An aspartate on a helix of the head-tail connector protein from Bacteroidaceae lay in the site covered by a designed nanobody, where it met both charged and nonpolar side chains. The nanobody was mutated in steps, each compared with the best design so far, called the reference. All structures and binding outcomes here were computed, not measured.

Target sequence: MYISVDDLKRHLNIDYDEDDQYLTDLIDAAESAIELYIQQPLSNLADDDGNLPSDLKMAVRILAGGFYANREPAAFAASSEIPYGLTFLLIQRRKLS

Starting nanobody: QVQLVESGGGLVQAGGSLRLSCAASGSVSSILRMGWYRQAPGKQRDFLAVIFRIELELYADSVKGRFTISRDNAKNTAYLQMNSLKVEDTAVYYCAAYLYTIGGQEYWGQGTQVTVSS

Numbering is sequential along each chain rather than by an antibody scheme, and residues belong to the binder unless marked as the target's.

## Step 1: L32Y

L32Y, applied to the starting design, yielded a much looser predicted binder. L32 in CDR1 had rested against target D28, and with tyrosine the nanobody could not be placed reliably. The larger ring may not have fitted.

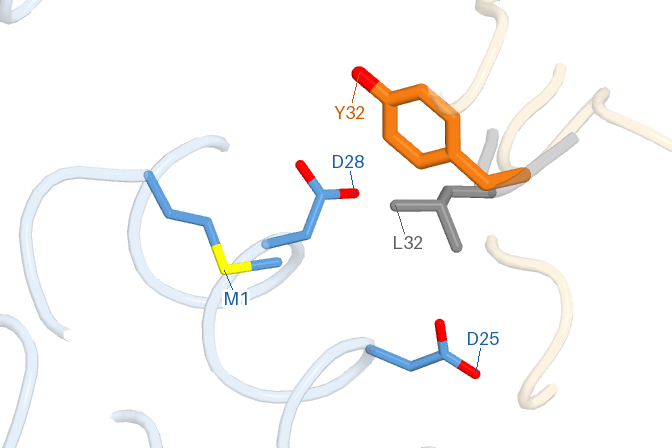
L32Y is shown near target M1, D25 and D28, with the old side chain gray, the new one orange and target residues blue. These views use one predicted model apiece and draw its polar contacts as dashes; the text counts only contacts that most of the models share.

## Step 2: L58F

The verdict on L58F was destabilizing for predicted binding. L58 in CDR2 lay against target S32 and A33, and phenylalanine kept both while reaching target L36 and S80. The wider contact did not explain the loss, though the ring's shape may have suited this patch poorly.

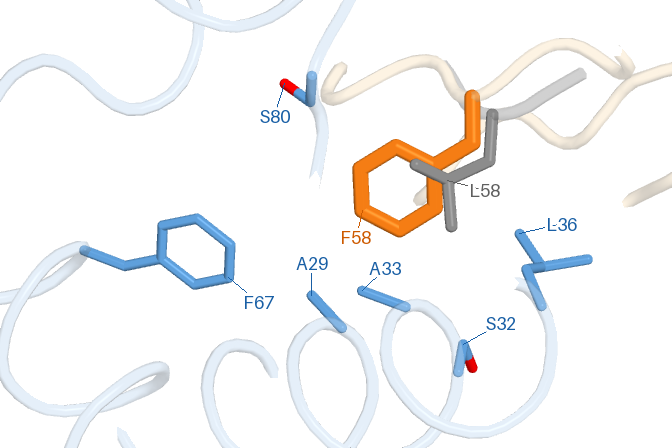
L58F is shown with target A29, S32, A33, L36, F67 and S80.

## Step 3: E55P

Introducing E55P increased the predicted affinity. E55 in CDR2 had no lasting partner, whereas proline settled against target P73. Nearby, I54 traded target D25 for L26, R53 added packing against target D25, and R33 lost its hydrogen bond to target S32. A nonpolar contact, a stiffer loop and less negative charge near an acidic helix could each have helped. This variant became the reference.

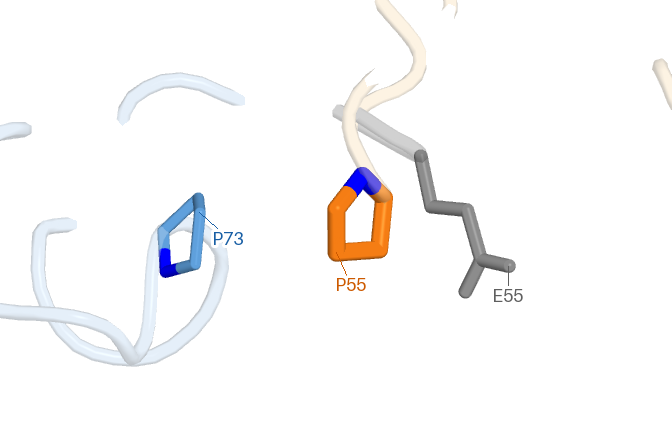
E55P is shown with target P73.

## Step 4: E57Q

E57Q yielded a binder predicted to be about equivalent to the reference, and was not kept. Neither side chain at this CDR2 position held the target steadily, and new contacts from I54 to target D25 and P73 brought no evident benefit.

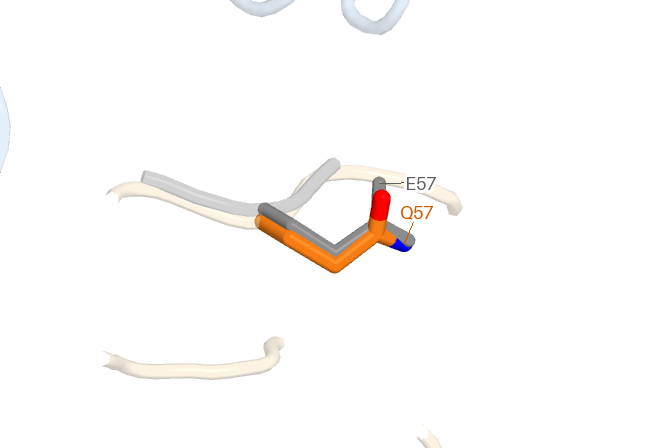
E57Q is shown, with no target residue near enough to draw.

## Step 5: R33L

R33L was judged strongly destabilizing for modelled binding. R33 in CDR1 had formed a salt bridge with target D28, and the variant had no dependable bound arrangement. Leucine cannot pair with a carboxylate, so the lost charge was the likely cause.

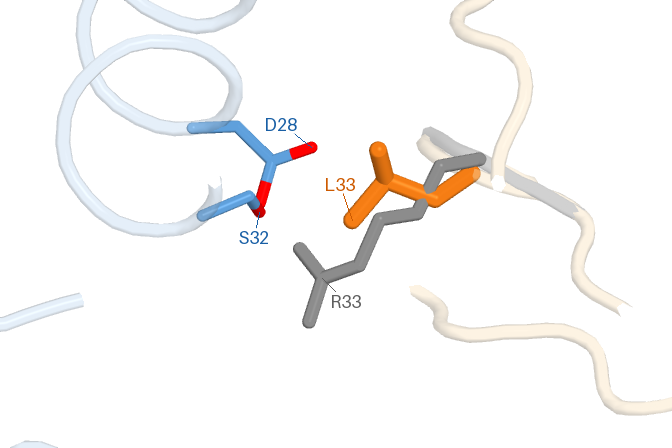
R33L is overlaid on the reference pose beside target D28 and S32.

## Step 6: F52M+L58D+Y59I

Introducing F52M+L58D+Y59I into CDR2 sharply decreased the predicted affinity and left the pose uncertain. F52 had covered target D28, A29 and S32, L58 had met target S32 and A33, and Y59 had only grazed target L36. Burying an aspartate could have been costly, but no mutation was isolated.

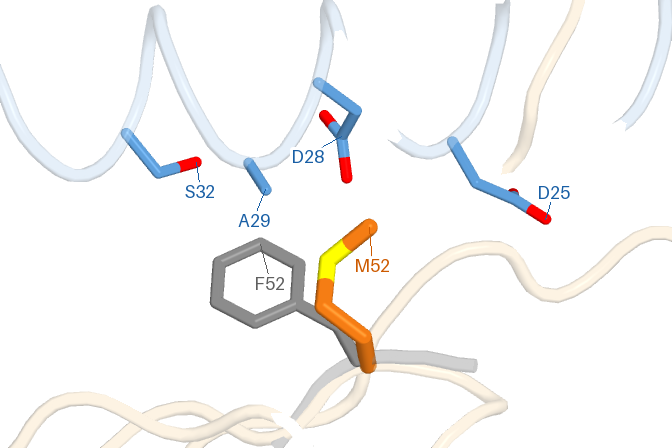
F52M is overlaid on the reference pose beside target D25, D28, A29 and S32.

## Step 7: F52M+R53K+P55Y

F52M+R53K+P55Y yielded a far looser binder in the model, with no trustworthy placement. It altered the ring over the target helix, the arginine paired with target D25 and the proline against target P73. Any of these could have been responsible.

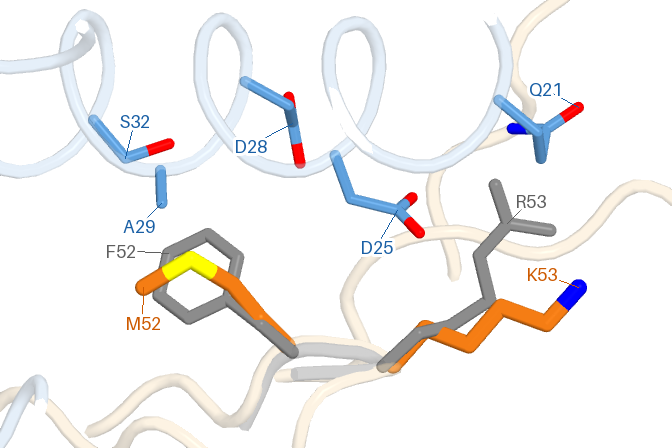
F52M+R53K is overlaid on the reference pose beside target Q21, D25, D28, A29 and S32.

## Step 8: L32G+I54L+Y98T

For L32G+I54L+Y98T, the computed verdict was severely destabilizing. L32 had touched target D28, I54 had lain against target Y22 and L26, and Y98 in CDR3 had brushed target M1 and D28. No clear pose emerged. Losing the side chain at position 32 was one possible cause.

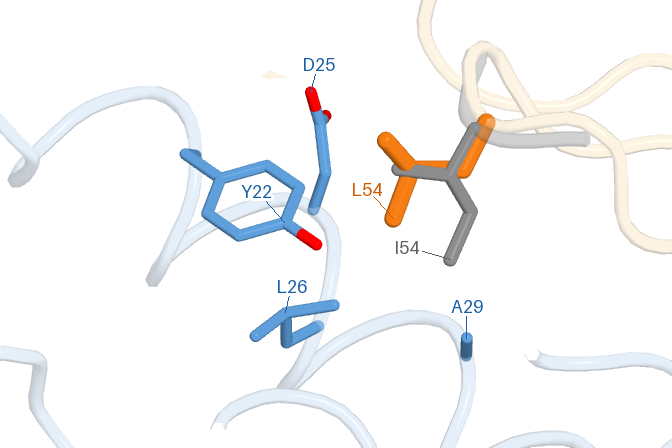
I54L is overlaid on the reference pose beside target Y22, D25, L26 and A29.

## Step 9: L32W+R33D+F52I

Introducing L32W+R33D+F52I greatly lowered the expected affinity, and the complex could not be modelled with confidence. Each original residue had contacted target D28. R33D replaced that aspartate's salt-bridge partner with a like charge, probably an unfavorable change, although its share of the loss was unknown.

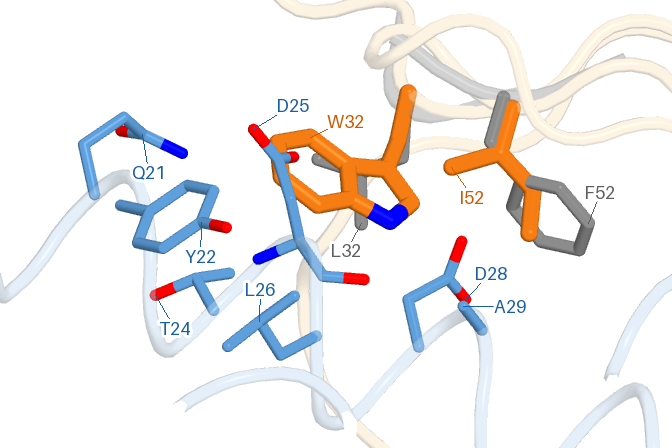
L32W+F52I is overlaid on the reference pose beside target residues including T24, D25, D28 and A29.

## Step 10: L56F+L58I+Y59H

L56F+L58I+Y59H yielded a much weaker predicted binder. L56 had touched target F67, and phenylalanine also reached target A29, A33 and F76. Position 58 exchanged target S32 for L36, while H59 found no steady partner. Both R33 and F52 stopped packing against target D28, which may have outweighed the contacts gained.

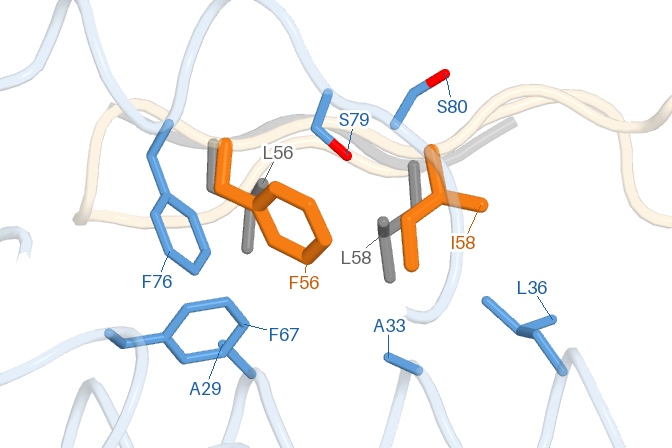
L56F+L58I is shown with target A29, A33, L36, F67, F76, S79 and S80.

## Step 11: F52P+L56M+Y98L

The verdict on F52P+L56M+Y98L was stabilizing for predicted binding. Proline retained the contacts of F52 with target D28, A29 and S32. Position 56 left target F67 for A29, P73 and F76, a nonpolar patch plausibly suited to flexible methionine. L98 lay against target Y2, where tyrosine had only skimmed target M1 and D28.

The pose also shifted: L32 reached target M1, R33 gained a salt bridge to target E31, and I54 left target Y22 and L26. No single mutation could be credited, and all three joined E55P in the new reference.

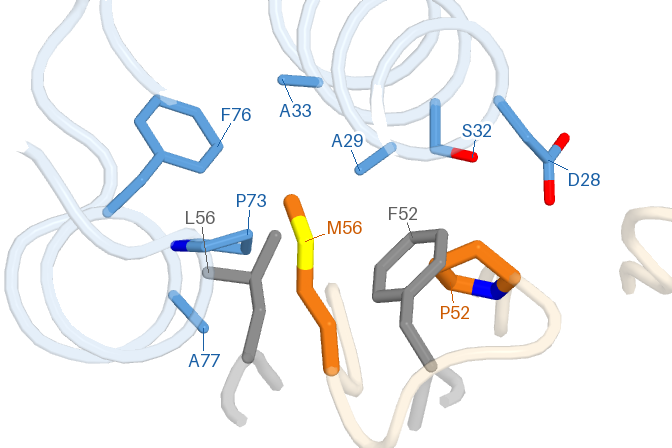
F52P+L56M is shown with target D28, A29, S32, A33, P73, F76 and A77.

## Step 12: L32I+P52H+E106T

Introducing L32I+P52H+E106T steeply reduced the modelled affinity and gave no reliable pose. L32 had contacted target M1 and D28, and P52 had sat on the helix, where histidine may have been a poor fit. E106 in CDR3 had hydrogen-bonded to target S43 while lying near the like charge of target E35. Any relief of that repulsion was insufficient.

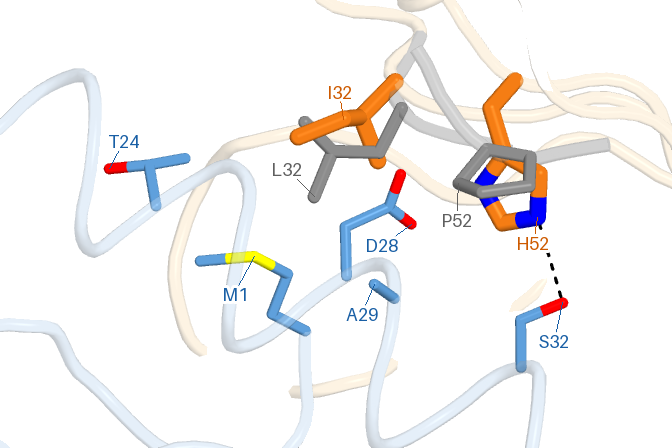
L32I+P52H is shown with target M1, T24, D28, A29 and S32.

## Step 13: L32D

L32D yielded a far looser predicted binder with no settled position. A carboxylate replaced the leucine against target M1 and D28, presumably sacrificing nonpolar packing and repelling the target aspartate. Together with L32Y, this suggested that both shape and polarity mattered here.

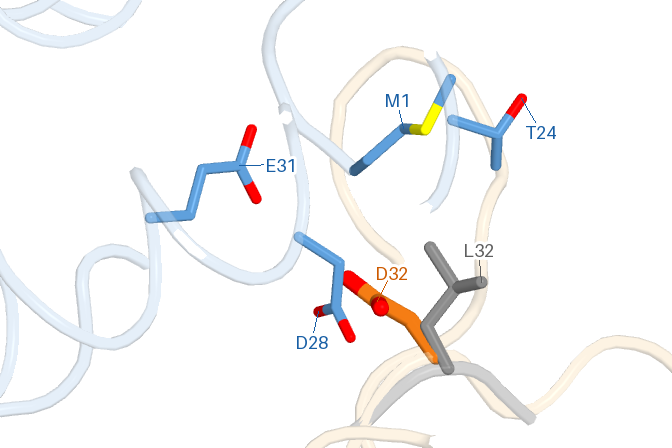
L32D is overlaid on the reference pose beside target M1, T24, D28 and E31.

## Step 14: L32I+V50L+G104A

L32I+V50L+G104A was judged strongly destabilizing for computed binding. I32 kept the leucine's partners, and L50 in CDR2 extended from target S32 to E35. G104 in CDR3 had made backbone hydrogen bonds to target M1 and Y2, whereas alanine merely touched the latter. P52 also lost target D28 and A29. These losses may have explained the result, though the mutations were not separated.

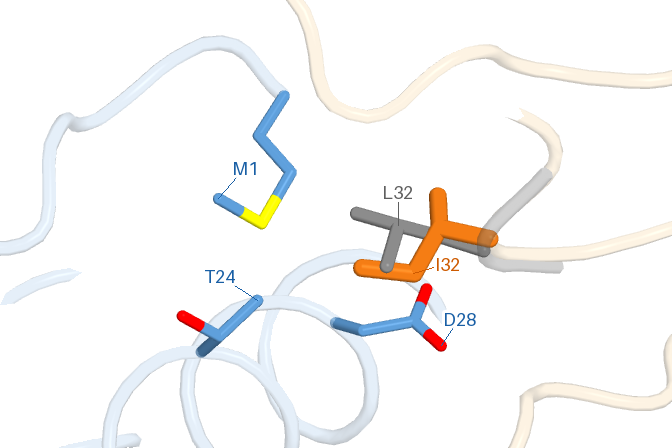
L32I is shown with target M1, T24 and D28.

## Step 15: L58V

Introducing L58V greatly decreased the predicted affinity. In this reference, L58 spanned target S32, A33, L36, F76 and A77, of which valine reached only L36. P52 also lost target S32, and M56 lost target F76. Valine was apparently too short, and since phenylalanine had also fared worse, the patch seemed to favor leucine's size and shape.

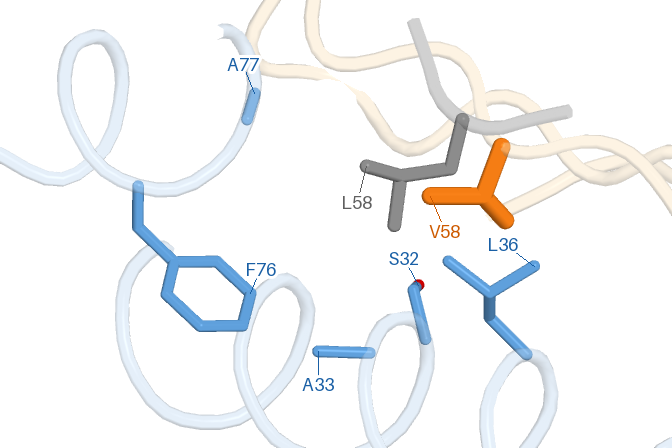
L58V is shown with target S32, A33, L36, F76 and A77.

## Step 16: I102D

I102D yielded a looser binder in the prediction. I102 in CDR3 had leaned on target M1 and S4, but aspartate made no lasting contact. Backbone hydrogen bonds from L99 and T101 to target M1 also disappeared, suggesting that isoleucine had helped seat the loop. A new salt bridge from D46 to target K95 did not compensate.

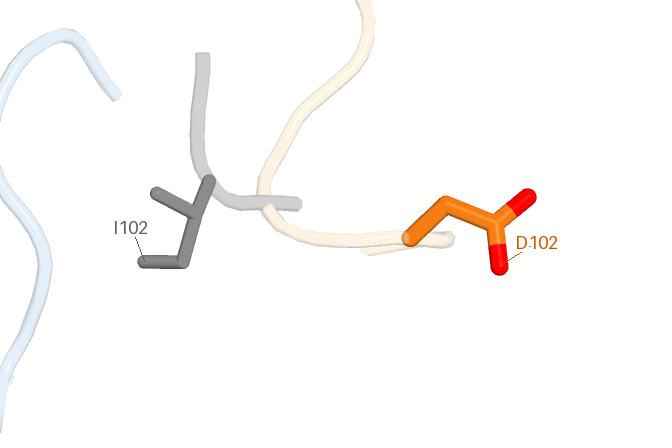
I102D is shown with the old binder overlaid on the new pose and no target residue near enough to draw.

## Step 17: G103Q

For G103Q, the modelled verdict was destabilizing. Glutamine touched target G50 but gave up the glycine's backbone hydrogen bond with target M1, and M56 lost target P73. Glycine's conformational freedom may have let CDR3 follow the target's N terminus.

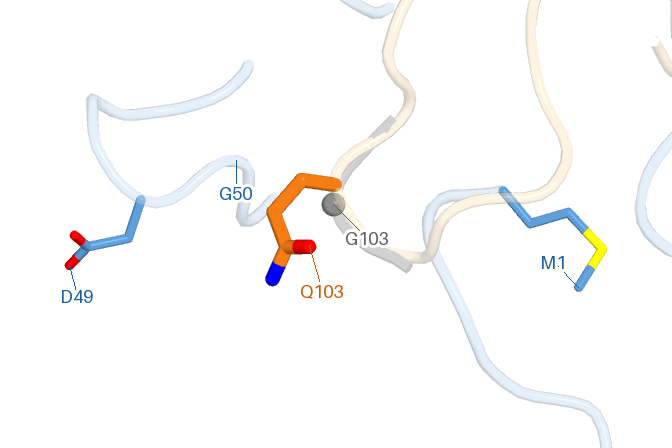
G103Q is shown with target M1, D49 and G50.

## Step 18: E57L

Introducing E57L left the predicted affinity essentially unchanged, and the reference stood. E57 had scarcely reached target A77, and leucine had no steady partner. Elsewhere, contacts were gained with target D28 and E35 and lost with target K95 and P73. As with E57Q, the position appeared tolerant.

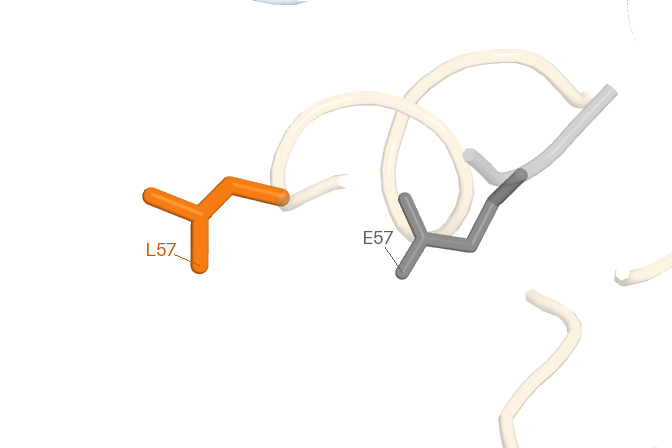
E57L is shown with the old binder overlaid on the new pose and no target residue near enough to draw.

## The resulting design

The best design carried F52P+E55P+L56M+Y98L, from steps 3 and 11. It was predicted to bind far better than the starting nanobody, with moderate confidence in the modelled interface.

Final sequence: QVQLVESGGGLVQAGGSLRLSCAASGSVSSILRMGWYRQAPGKQRDFLAVIPRIPMELYADSVKGRFTISRDNAKNTAYLQMNSLKVEDTAVYYCAALLYTIGGQEYWGQGTQVTVSS

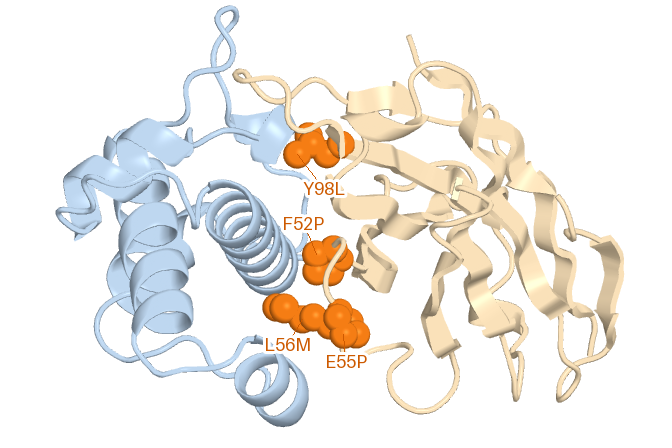
The whole complex is shown with the target pale blue, the binder pale orange and the side chains of F52P+E55P+L56M+Y98L as orange spheres.

## What the predictions favored

The predictions favored positive charge facing the target's acidic helix, with R33 pairing with target D28, E31 and E35, and R53 with target D25. Around these they favored closely fitted nonpolar side chains: leucine at 32 against target M1 and D28, leucine at 58 among target A33, L36 and F76, and proline at 55. P52, M56 and L98 were supported only as a set. In CDR3, the preferred arrangement combined nonpolar I102 with glycines at 103 and 104, whose backbones hydrogen-bonded to the target's N terminus.

Position 57 accepted both polar and nonpolar replacements. The changes to avoid, by these predictions, were replacing R33 with a nonpolar residue, placing aspartate at 32 or 102, putting an aromatic ring at 32 or 58, shortening L58 and enlarging G103.